# Designing a minibinder for a NUDIX hydrolase

An arginine in a loop of the target meets both a glutamate and an asparagine from the starting binder. From there the site runs across a helical patch to a loop carrying another arginine and a lysine. The target is a NUDIX hydrolase from Alphaproteobacteria, or possibly one domain of it, and the binder has 68 residues.

Target: MKSPKAPRPKKKAAIGEEPRRQYAALPWRIGEGVEILLASSRESRRWIIPKGWPMRGKKPHAAAALEALQEAGLVGKIEKIRIGAFHYHKRLKNGADILCQVDVFPMRVQRQRKSWPEKEQRVTQWFTFADAAEEVREPELKTLILDFGERQTAAK

Starting binder: DEESDEELQEAIENIQLALLALPKFLQRIEESGQAEEFRKGGLPYDEVERIFKAINFAFDAFVAALNQ

Predicted complex (target, then binder):
């Protein structure tokens, strides 16, 4: 099977066609039911889960846990196996647009620190899993949150 | 001795946060779209990454030993 690439738009040739990979923690706890922590993005102020680029020398789930610590002050137990992924387009500061794939690892939160690097730059808030799914923008992430929340609820 | 364990755990977390400064800086370069220019400009990007990776490996081994 040949895999010819479609003609590349000139402006986007430098980014390539394959998605750039990121890793995210889906922070959760049991309150009155399954709850998900969301953090506001620094630029657009919309609700998201903690995520970031790969870190050399760290496995994907470990990188996701460190992003949760840096962005939201979260400490807990992260799963080594992703539950799925979502995609979004990221606009770089030079104007280029790249496709990102974000692998999602559930993290059972044990505590939130009083102080962390991005505390003054982001708002963090716990939502029911249904409300969290409504608040996030990406359709694939909505589905991941709903499926996860329903599975955790049924496991009772 | 739970206070002592909690203080140690927070110290480990603080070290983890301090060590994140470099990969976060590199992430900001990637998000700028200027990573290629930074590499061409003589910044020892790859060498700094290799050193940081080695430090993180040593730190992870230390943390694993403390949590045994």
């Amino acid at each position: 099977m040949k895999s010819p690439k479609a003609p590349r738009p000139k402006k986007k040739a430098a980014i390539g066609e394959e998605p750039r990979r990121q890793y995210a923690a889906l922070p959760w706890r049991i309150g009155e039911g399954v709850e998900i922590l969301l953090a506001s993005s620094r630029e657009s102020r919309r609700w998201i889960i903690p995520k970031g680029w790969p870190m050399r020398g760290k496995k994907p789930h470990a990188a996701a846990a460190l992003e949760a610590l840096q962005e939201a002050g979260l400490v807990g137990k992260i799963e080594k196996i992703r539950i799925g992924a979502f995609h979004y387009h990221k606009r770089l500061k030079n104007g280029a647009d790249i496709l990102c794939q974000v692998d999602v690892f559930p993290m059972r939160v044990q505590r939130q620190r009083k102080s962390w690097p991005e505390k003054e730059q982001r708002v963090t808030q716990w939502f029911t899993f249904a409300d969290a799914a409504e608040e996030v923008r990406e359709p694939e992430l909505k589905t991941l949150i709903l499926d996860f929340g329903e599975r955790q609820t049924a496991a009772k | 001795d739970e206070e002592s364990d909690e203080e140690l755990q927070e110290a480990i977390e603080n070290i983890q946060l301090a060590l994140l400064a470099l990969p976060k800086f590199l992430q900001r370069i990637e998000e700028s779209g200027q990573a290629e220019e930074f590499r061409k400009g003589g910044l020892p990007y790859d060498e700094v990454e290799r050193i940081f990776k080695a430090i993180n490996f040593a730190f992870d081994a230390f943390v694993a030993a403390l949590n045994q």

Every structure and binding outcome here is computed rather than measured. All substitutions are in the binder, and each mutant is built from and compared with the best design so far, called the reference.

## 1. E13W/E30Y

Glu13, on the binder's first helix, forms salt bridges with target Arg111 and Arg113 and rests against target Val75. Binder Glu30 pairs with target Arg20. If we introduce E13W/E30Y, what happens to binding?

Predicted binding decreases, and no reliable pose emerges. Both substitutions remove a negative charge facing arginine, so either could be responsible.

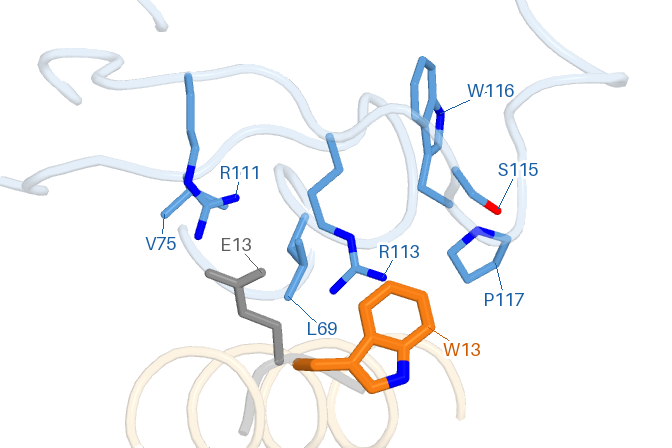
E13W on the reference's pose near target Val75, Arg111 and Arg113, with the old side chain gray, the new one orange and target residues blue. Here and below, any dashes link polar atoms that lie close in one sampled model; the text goes by what most predictions agree on, which may be fewer bonds.

## 2. L20Q/P23M

Binder Leu20 lies against target Met55, Leu66 and Gln70, while binder Pro23 only grazes Met55. Would L20Q/P23M bind better or worse than the reference?

Worse, by prediction, with its placement uncertain. A polar glutamine probably suits this largely greasy patch poorly, though the methionine may contribute.

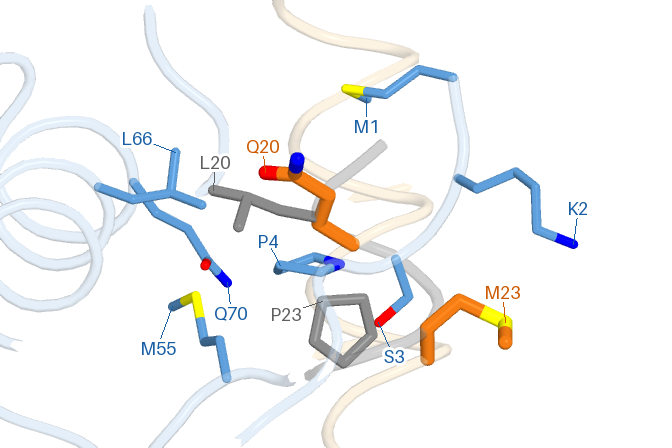
L20Q/P23M with target Met55, Leu66 and Gln70.

## 3. E13V/L20V

Binder Glu13 pairs with the target's arginines, and Leu20 covers the patch around target Leu66. Does E13V/L20V damage the interface?

Yes, binding likely suffers, and the mutant cannot be placed with confidence. Valine has no charge to offer at 13 and less reach at 20, and either loss could matter.

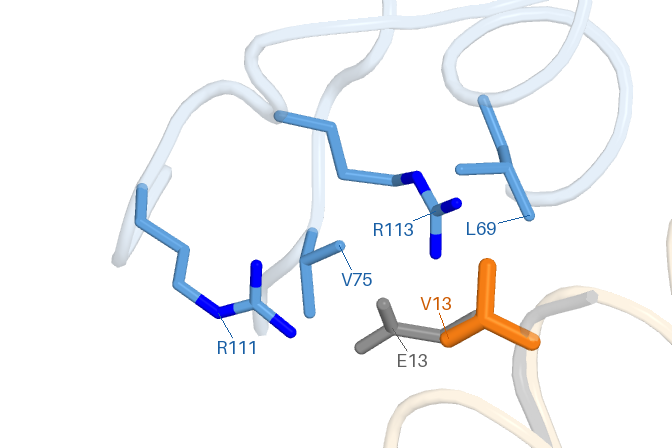
E13V with target Leu69, Val75, Arg111 and Arg113.

## 4. E10S/E13D/Q16M

Binder Glu10 brushes target Arg111 and Arg113, Glu13 bridges to both, and Gln16 leans on target Leu66. What does E10S/E13D/Q16M do to binding?

Binding is predicted to fall, with no dependable pose. Aspartate keeps the charge but may be too short, although three simultaneous substitutions leave the cause open.

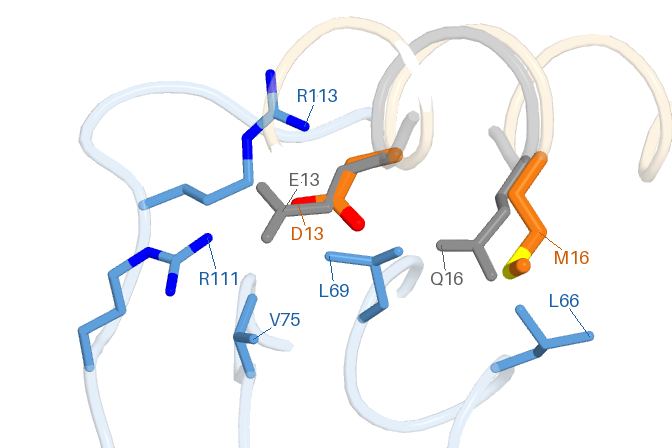
E13D/Q16M with target Leu66, Val75, Arg111 and Arg113.

## 5. L17R

Binder Leu17 nestles among target Leu69, Gln70 and Pro117. Is L17R a better or worse binder than the reference?

It is predicted to be worse, and its position is unresolved. Arginine likely brings unwelcome charge into a mostly nonpolar spot close to target Arg113.

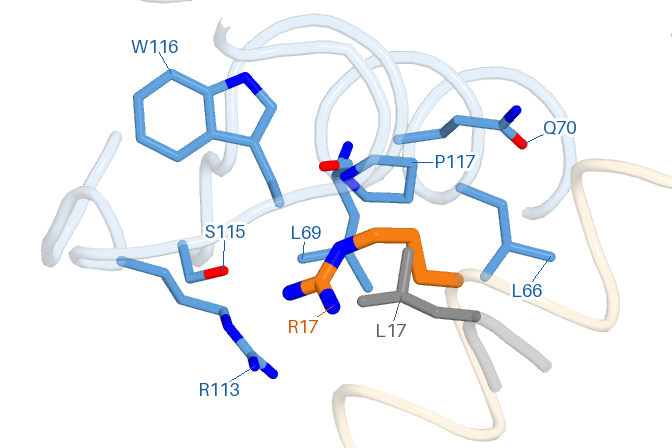
L17R on the reference's pose, with target Leu69, Gln70, Arg113 and Pro117.

## 6. N14D/P23N

Binder Asn14 hydrogen-bonds to target Arg113, and Pro23 makes only glancing contact with target Met55. Does N14D/P23N harm the interface?

No, it likely benefits binding, and this mutant becomes the reference. Asp14 forms a salt bridge with Arg113. Asn23 sits against Met55 and hydrogen-bonds to target Arg56 and the backbone of target Pro54 and Arg56. Charge pairing may help, as may an amide that donates hydrogen bonds where proline cannot, but their shares are unknown.

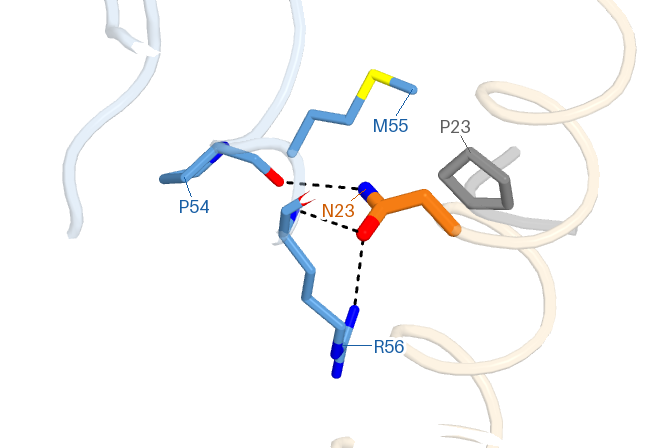
P23N with target Pro54, Met55 and Arg56.

## 7. D14H/L17Y/L19E

Binder Asp14 pairs with target Arg113, Leu17 lies by target Leu69, Gln70 and Pro117, and Leu19 skims target Met55. What happens with D14H/L17Y/L19E?

Predicted binding drops sharply, leaving no trustworthy pose. Histidine gives up the negative charge, tyrosine may crowd its site, and glutamate puts charge beside a methionine. Any of these could hurt.

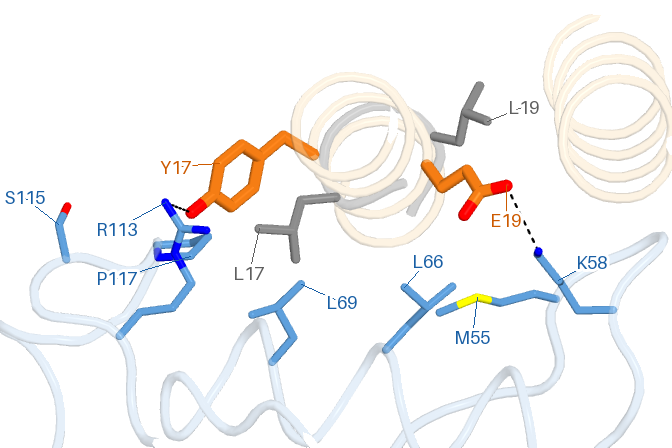
L17Y/L19E with target Met55, Leu69 and Pro117.

## 8. N23D/F52D

Binder Asn23 hydrogen-bonds to the target loop at Pro54 and Arg56, and Phe52, on the third helix, lies against Arg56. Would N23D/F52D bind better or worse?

Worse, in the prediction, and without a convincing pose. Acids near an arginine sound attractive, but aspartate cannot donate hydrogen bonds as asparagine does, nor supply phenylalanine's flat surface.

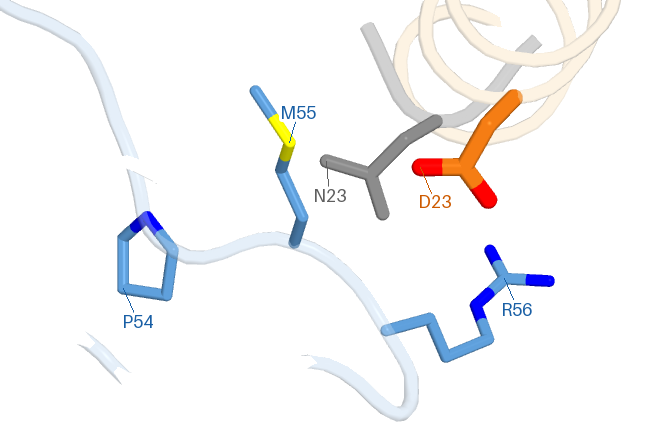
N23D with target Pro54, Met55 and Arg56.

## 9. E31P/F52Y

Binder Glu31 now scarcely reaches target Trp53, while Phe52 rests on target Arg56. Does E31P/F52Y damage the interface?

No, binding likely holds, and the reference stays. Pro31 has no lasting target contact. Tyr52 keeps the packing and adds a hydrogen bond to the Arg56 backbone, yet the pair brings no net gain.

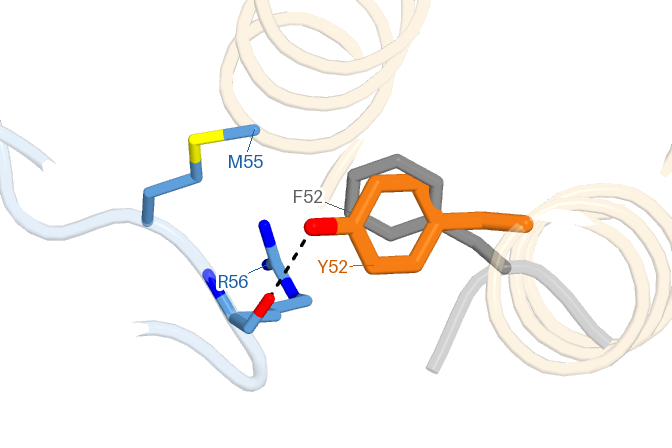
F52Y with target Met55 and Arg56.

## 10. E13F

In this reference, binder Glu13 touches target Leu69 and bridges to target Arg111 and Arg113. What happens to binding with E13F alone?

Predicted binding falls steeply, and no pose is credible. This isolates position 13. Together with the tryptophan, valine and aspartate mutants, it suggests a need for both glutamate's charge and its reach.

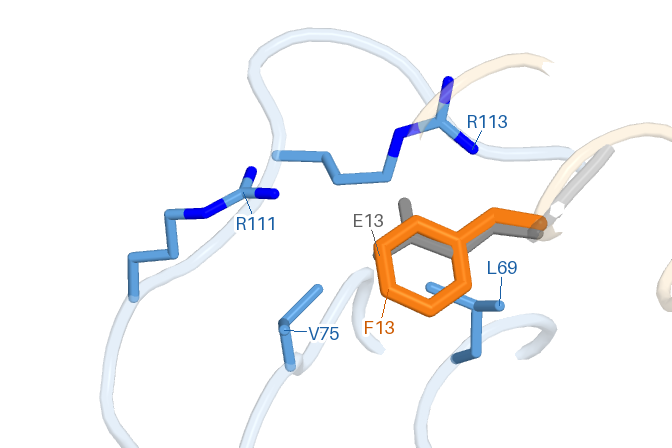
E13F with target Leu69, Val75, Arg111 and Arg113.

## 11. K53Y

Binder Lys53, on the third helix, lies against target Arg56. Would K53Y bind better or worse than the reference?

Better, by prediction, so it is carried forward. Tyr53 still contacts Arg56, probably replacing like-charge repulsion with a ring that suits arginine. The pose also shifts: among other changes, binder Gln27 gains a hydrogen bond to the target's Pro54 backbone as Asn23 loses its own.

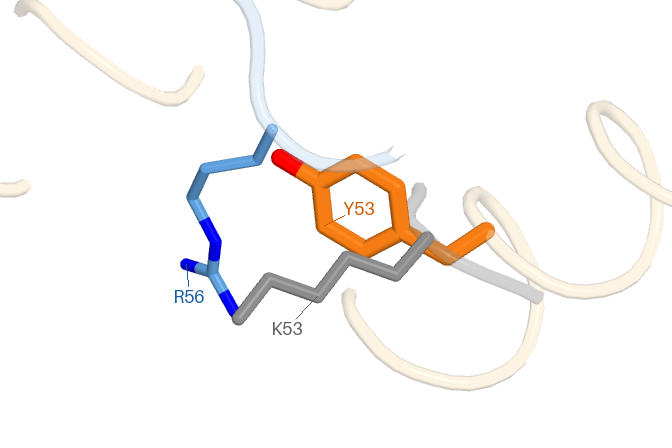
K53Y with target Arg56.

## 12. L17I/Y53E

Binder Leu17 contacts target Leu69, Gln70 and Pro117, and Tyr53 covers target Arg56. Does L17I/Y53E hurt the interface?

Yes, binding likely suffers badly. The pose moves, and Ile17 keeps Leu69 and Pro117 but loses Gln70. Glu53 touches Arg56 without forming a salt bridge. Altered branching at 17, the missing ring at 53, or both may explain the loss.

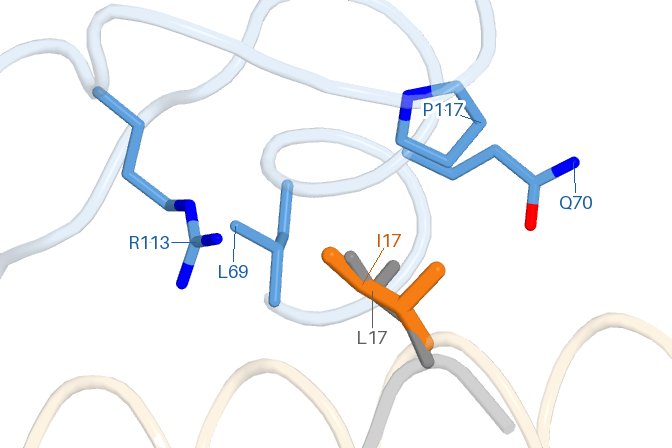
L17I with target Leu69, Gln70, Arg113 and Pro117.

## 13. L17W

Binder Leu17 still sits between target Leu69, Gln70 and Pro117. What does L17W do to binding?

Predicted binding decreases greatly, and the binder has no well-defined position. Tryptophan is probably too large. Since mutants with arginine, tyrosine and isoleucine also lose ground, this spot seems to favor leucine's particular shape.

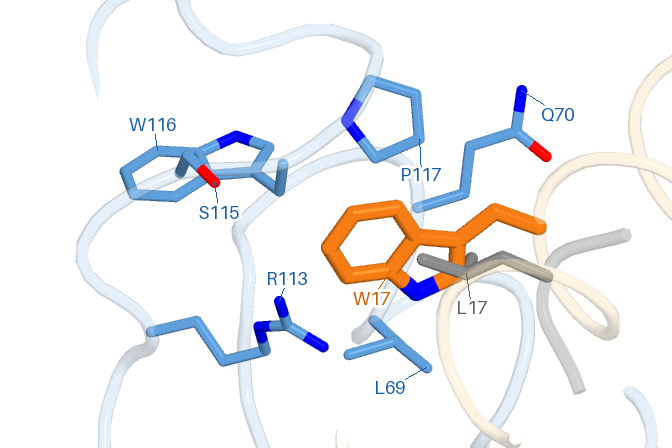
L17W with target Leu69, Gln70 and Pro117.

## 14. L20F/I29L

Binder Leu20 touches target Met55, Leu66 and Gln70, while Ile29 has no regular target contact. Would L20F/I29L bind better or worse?

Better, as modelled, and it becomes the reference. Phe20 keeps those neighbors and also reaches target Glu67, while Leu29 stays off the target. A larger nonpolar side chain plausibly covers the patch more fully, consistent with the glutamine and valine mutants, though the ring is not tested alone.

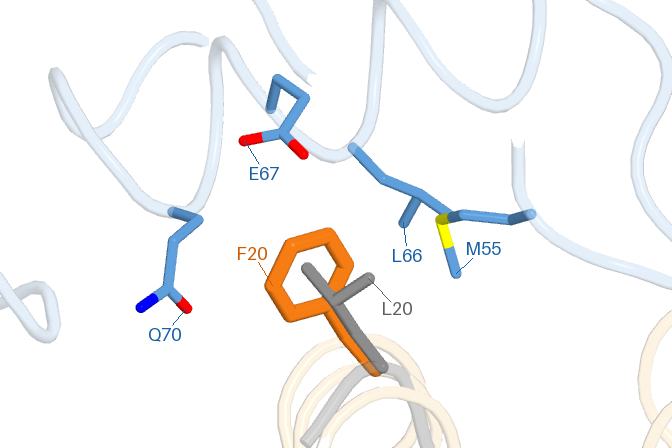
L20F with target Met55, Leu66, Glu67 and Gln70.

## 15. E2D/E30R/A58E

Binder Glu2, Glu30 and Ala58 all lack persistent target contacts in this reference. Does E2D/E30R/A58E damage the interface?

No, it likely benefits binding, and all three substitutions are kept. Asp2 and Glu58 remain out of contact, while Arg30 lies against target Arg56 despite their like charges. Binder Asn56 gains a hydrogen bond to the backbone of target Gly57. These contacts do not clearly explain the gain.

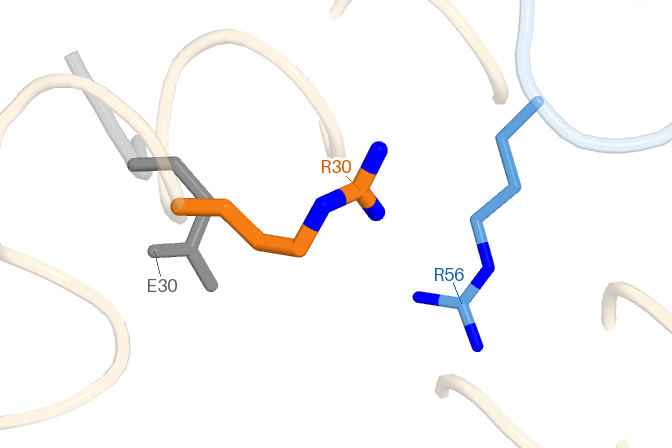
E30R with target Arg56.

## 16. F25R/F59L

Neither binder Phe25 nor Phe59 holds a contact with the target. What happens if we introduce F25R/F59L?

Binding is predicted to decrease sharply. The new side chains also stay off the target, but binder Lys24 loses target Met55 and binder Asn56 loses its bond to target Gly57. The phenylalanines may support the binder's own fold.

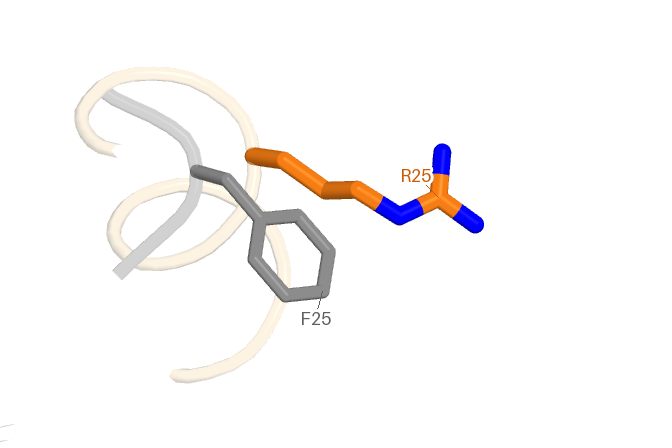
F25R, with no target residue close enough to draw.

## 17. A54P/F57D

Binder Ala54 and Phe57, both on the third helix, have no stable target contact. Would A54P/F57D bind better or worse?

Neither: predicted binding is about the same, and the reference stays. Binder Pro54 makes no firm contact, and Asp57 just grazes target Gly57. New hydrogen bonds, from binder Lys24 to target Gln70 and from binder Gln27 to the target's Pro54 backbone, may offset the usual cost of a helical proline.

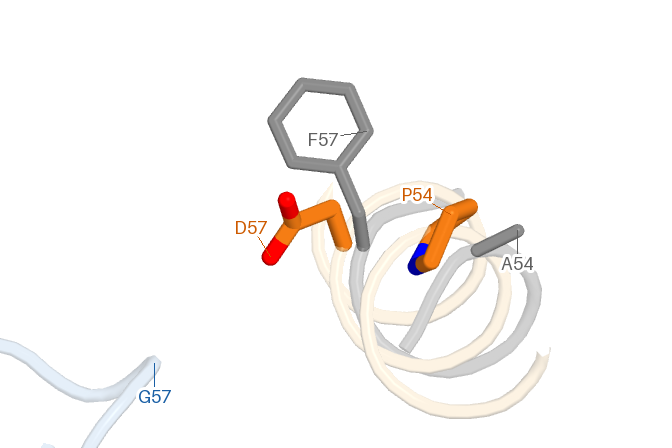
A54P/F57D with target Gly57.

## 18. I15T/F59L

Binder Ile15 and Phe59 maintain no contact with the target. Does I15T/F59L harm the interface?

Yes, binding likely suffers severely. Neither replacement engages the target, yet the binder loses Glu10's backbone hydrogen bond to target Arg113, Lys24's contact with target Met55, and Asn56's bond to target Gly57. F59L appears in two such losses, which makes it a suspect, though it is never isolated.

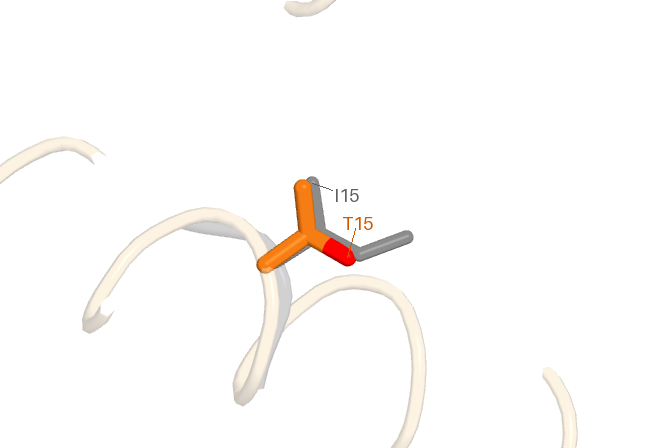
I15T, with no target residue near enough to show.

## What the target wants

The best design is mutant 15, which carries E2D/N14D/L20F/P23N/I29L/E30R/K53Y/A58E. It is predicted to bind far better than the start, with a confidently modelled interface.

Final binder: DDESDEELQEAIEDIQLALFALNKFLQRLRESGQAEEFRKGGLPYDEVERIFYAINFEFDAFVAALNQ

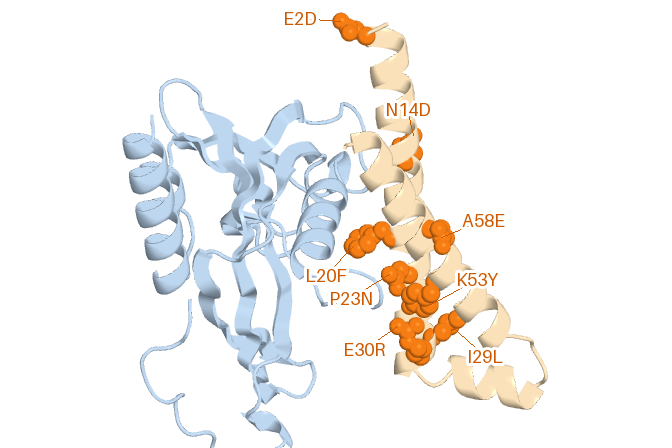
The final complex, with the target pale blue, the binder pale orange and side chains that differ from the start as orange spheres.

The predictions favor acids facing target Arg111 and Arg113, with glutamate at binder position 13 and aspartate at 14. Over the target's helical patch, they favor nonpolar side chains sized to fit: leucine at 17 and phenylalanine at 20.

At the target loop from Met55 to Lys58, they favor a hydrogen-bonding asparagine at binder position 23 and tyrosine rather than lysine at 53. Binder Glu49 and Asp60 pair with target Arg56 and Lys58, and binder Asn56 hydrogen-bonds to the loop, though these three are never varied.

The predictions argue against removing the charge at 13 or putting bulky or charged residues at 17. Less directly, they discourage small or polar residues at 20, aspartates together at 23 and 52, and replacing hydrophobic binder residues such as Phe59 merely because they do not touch the target.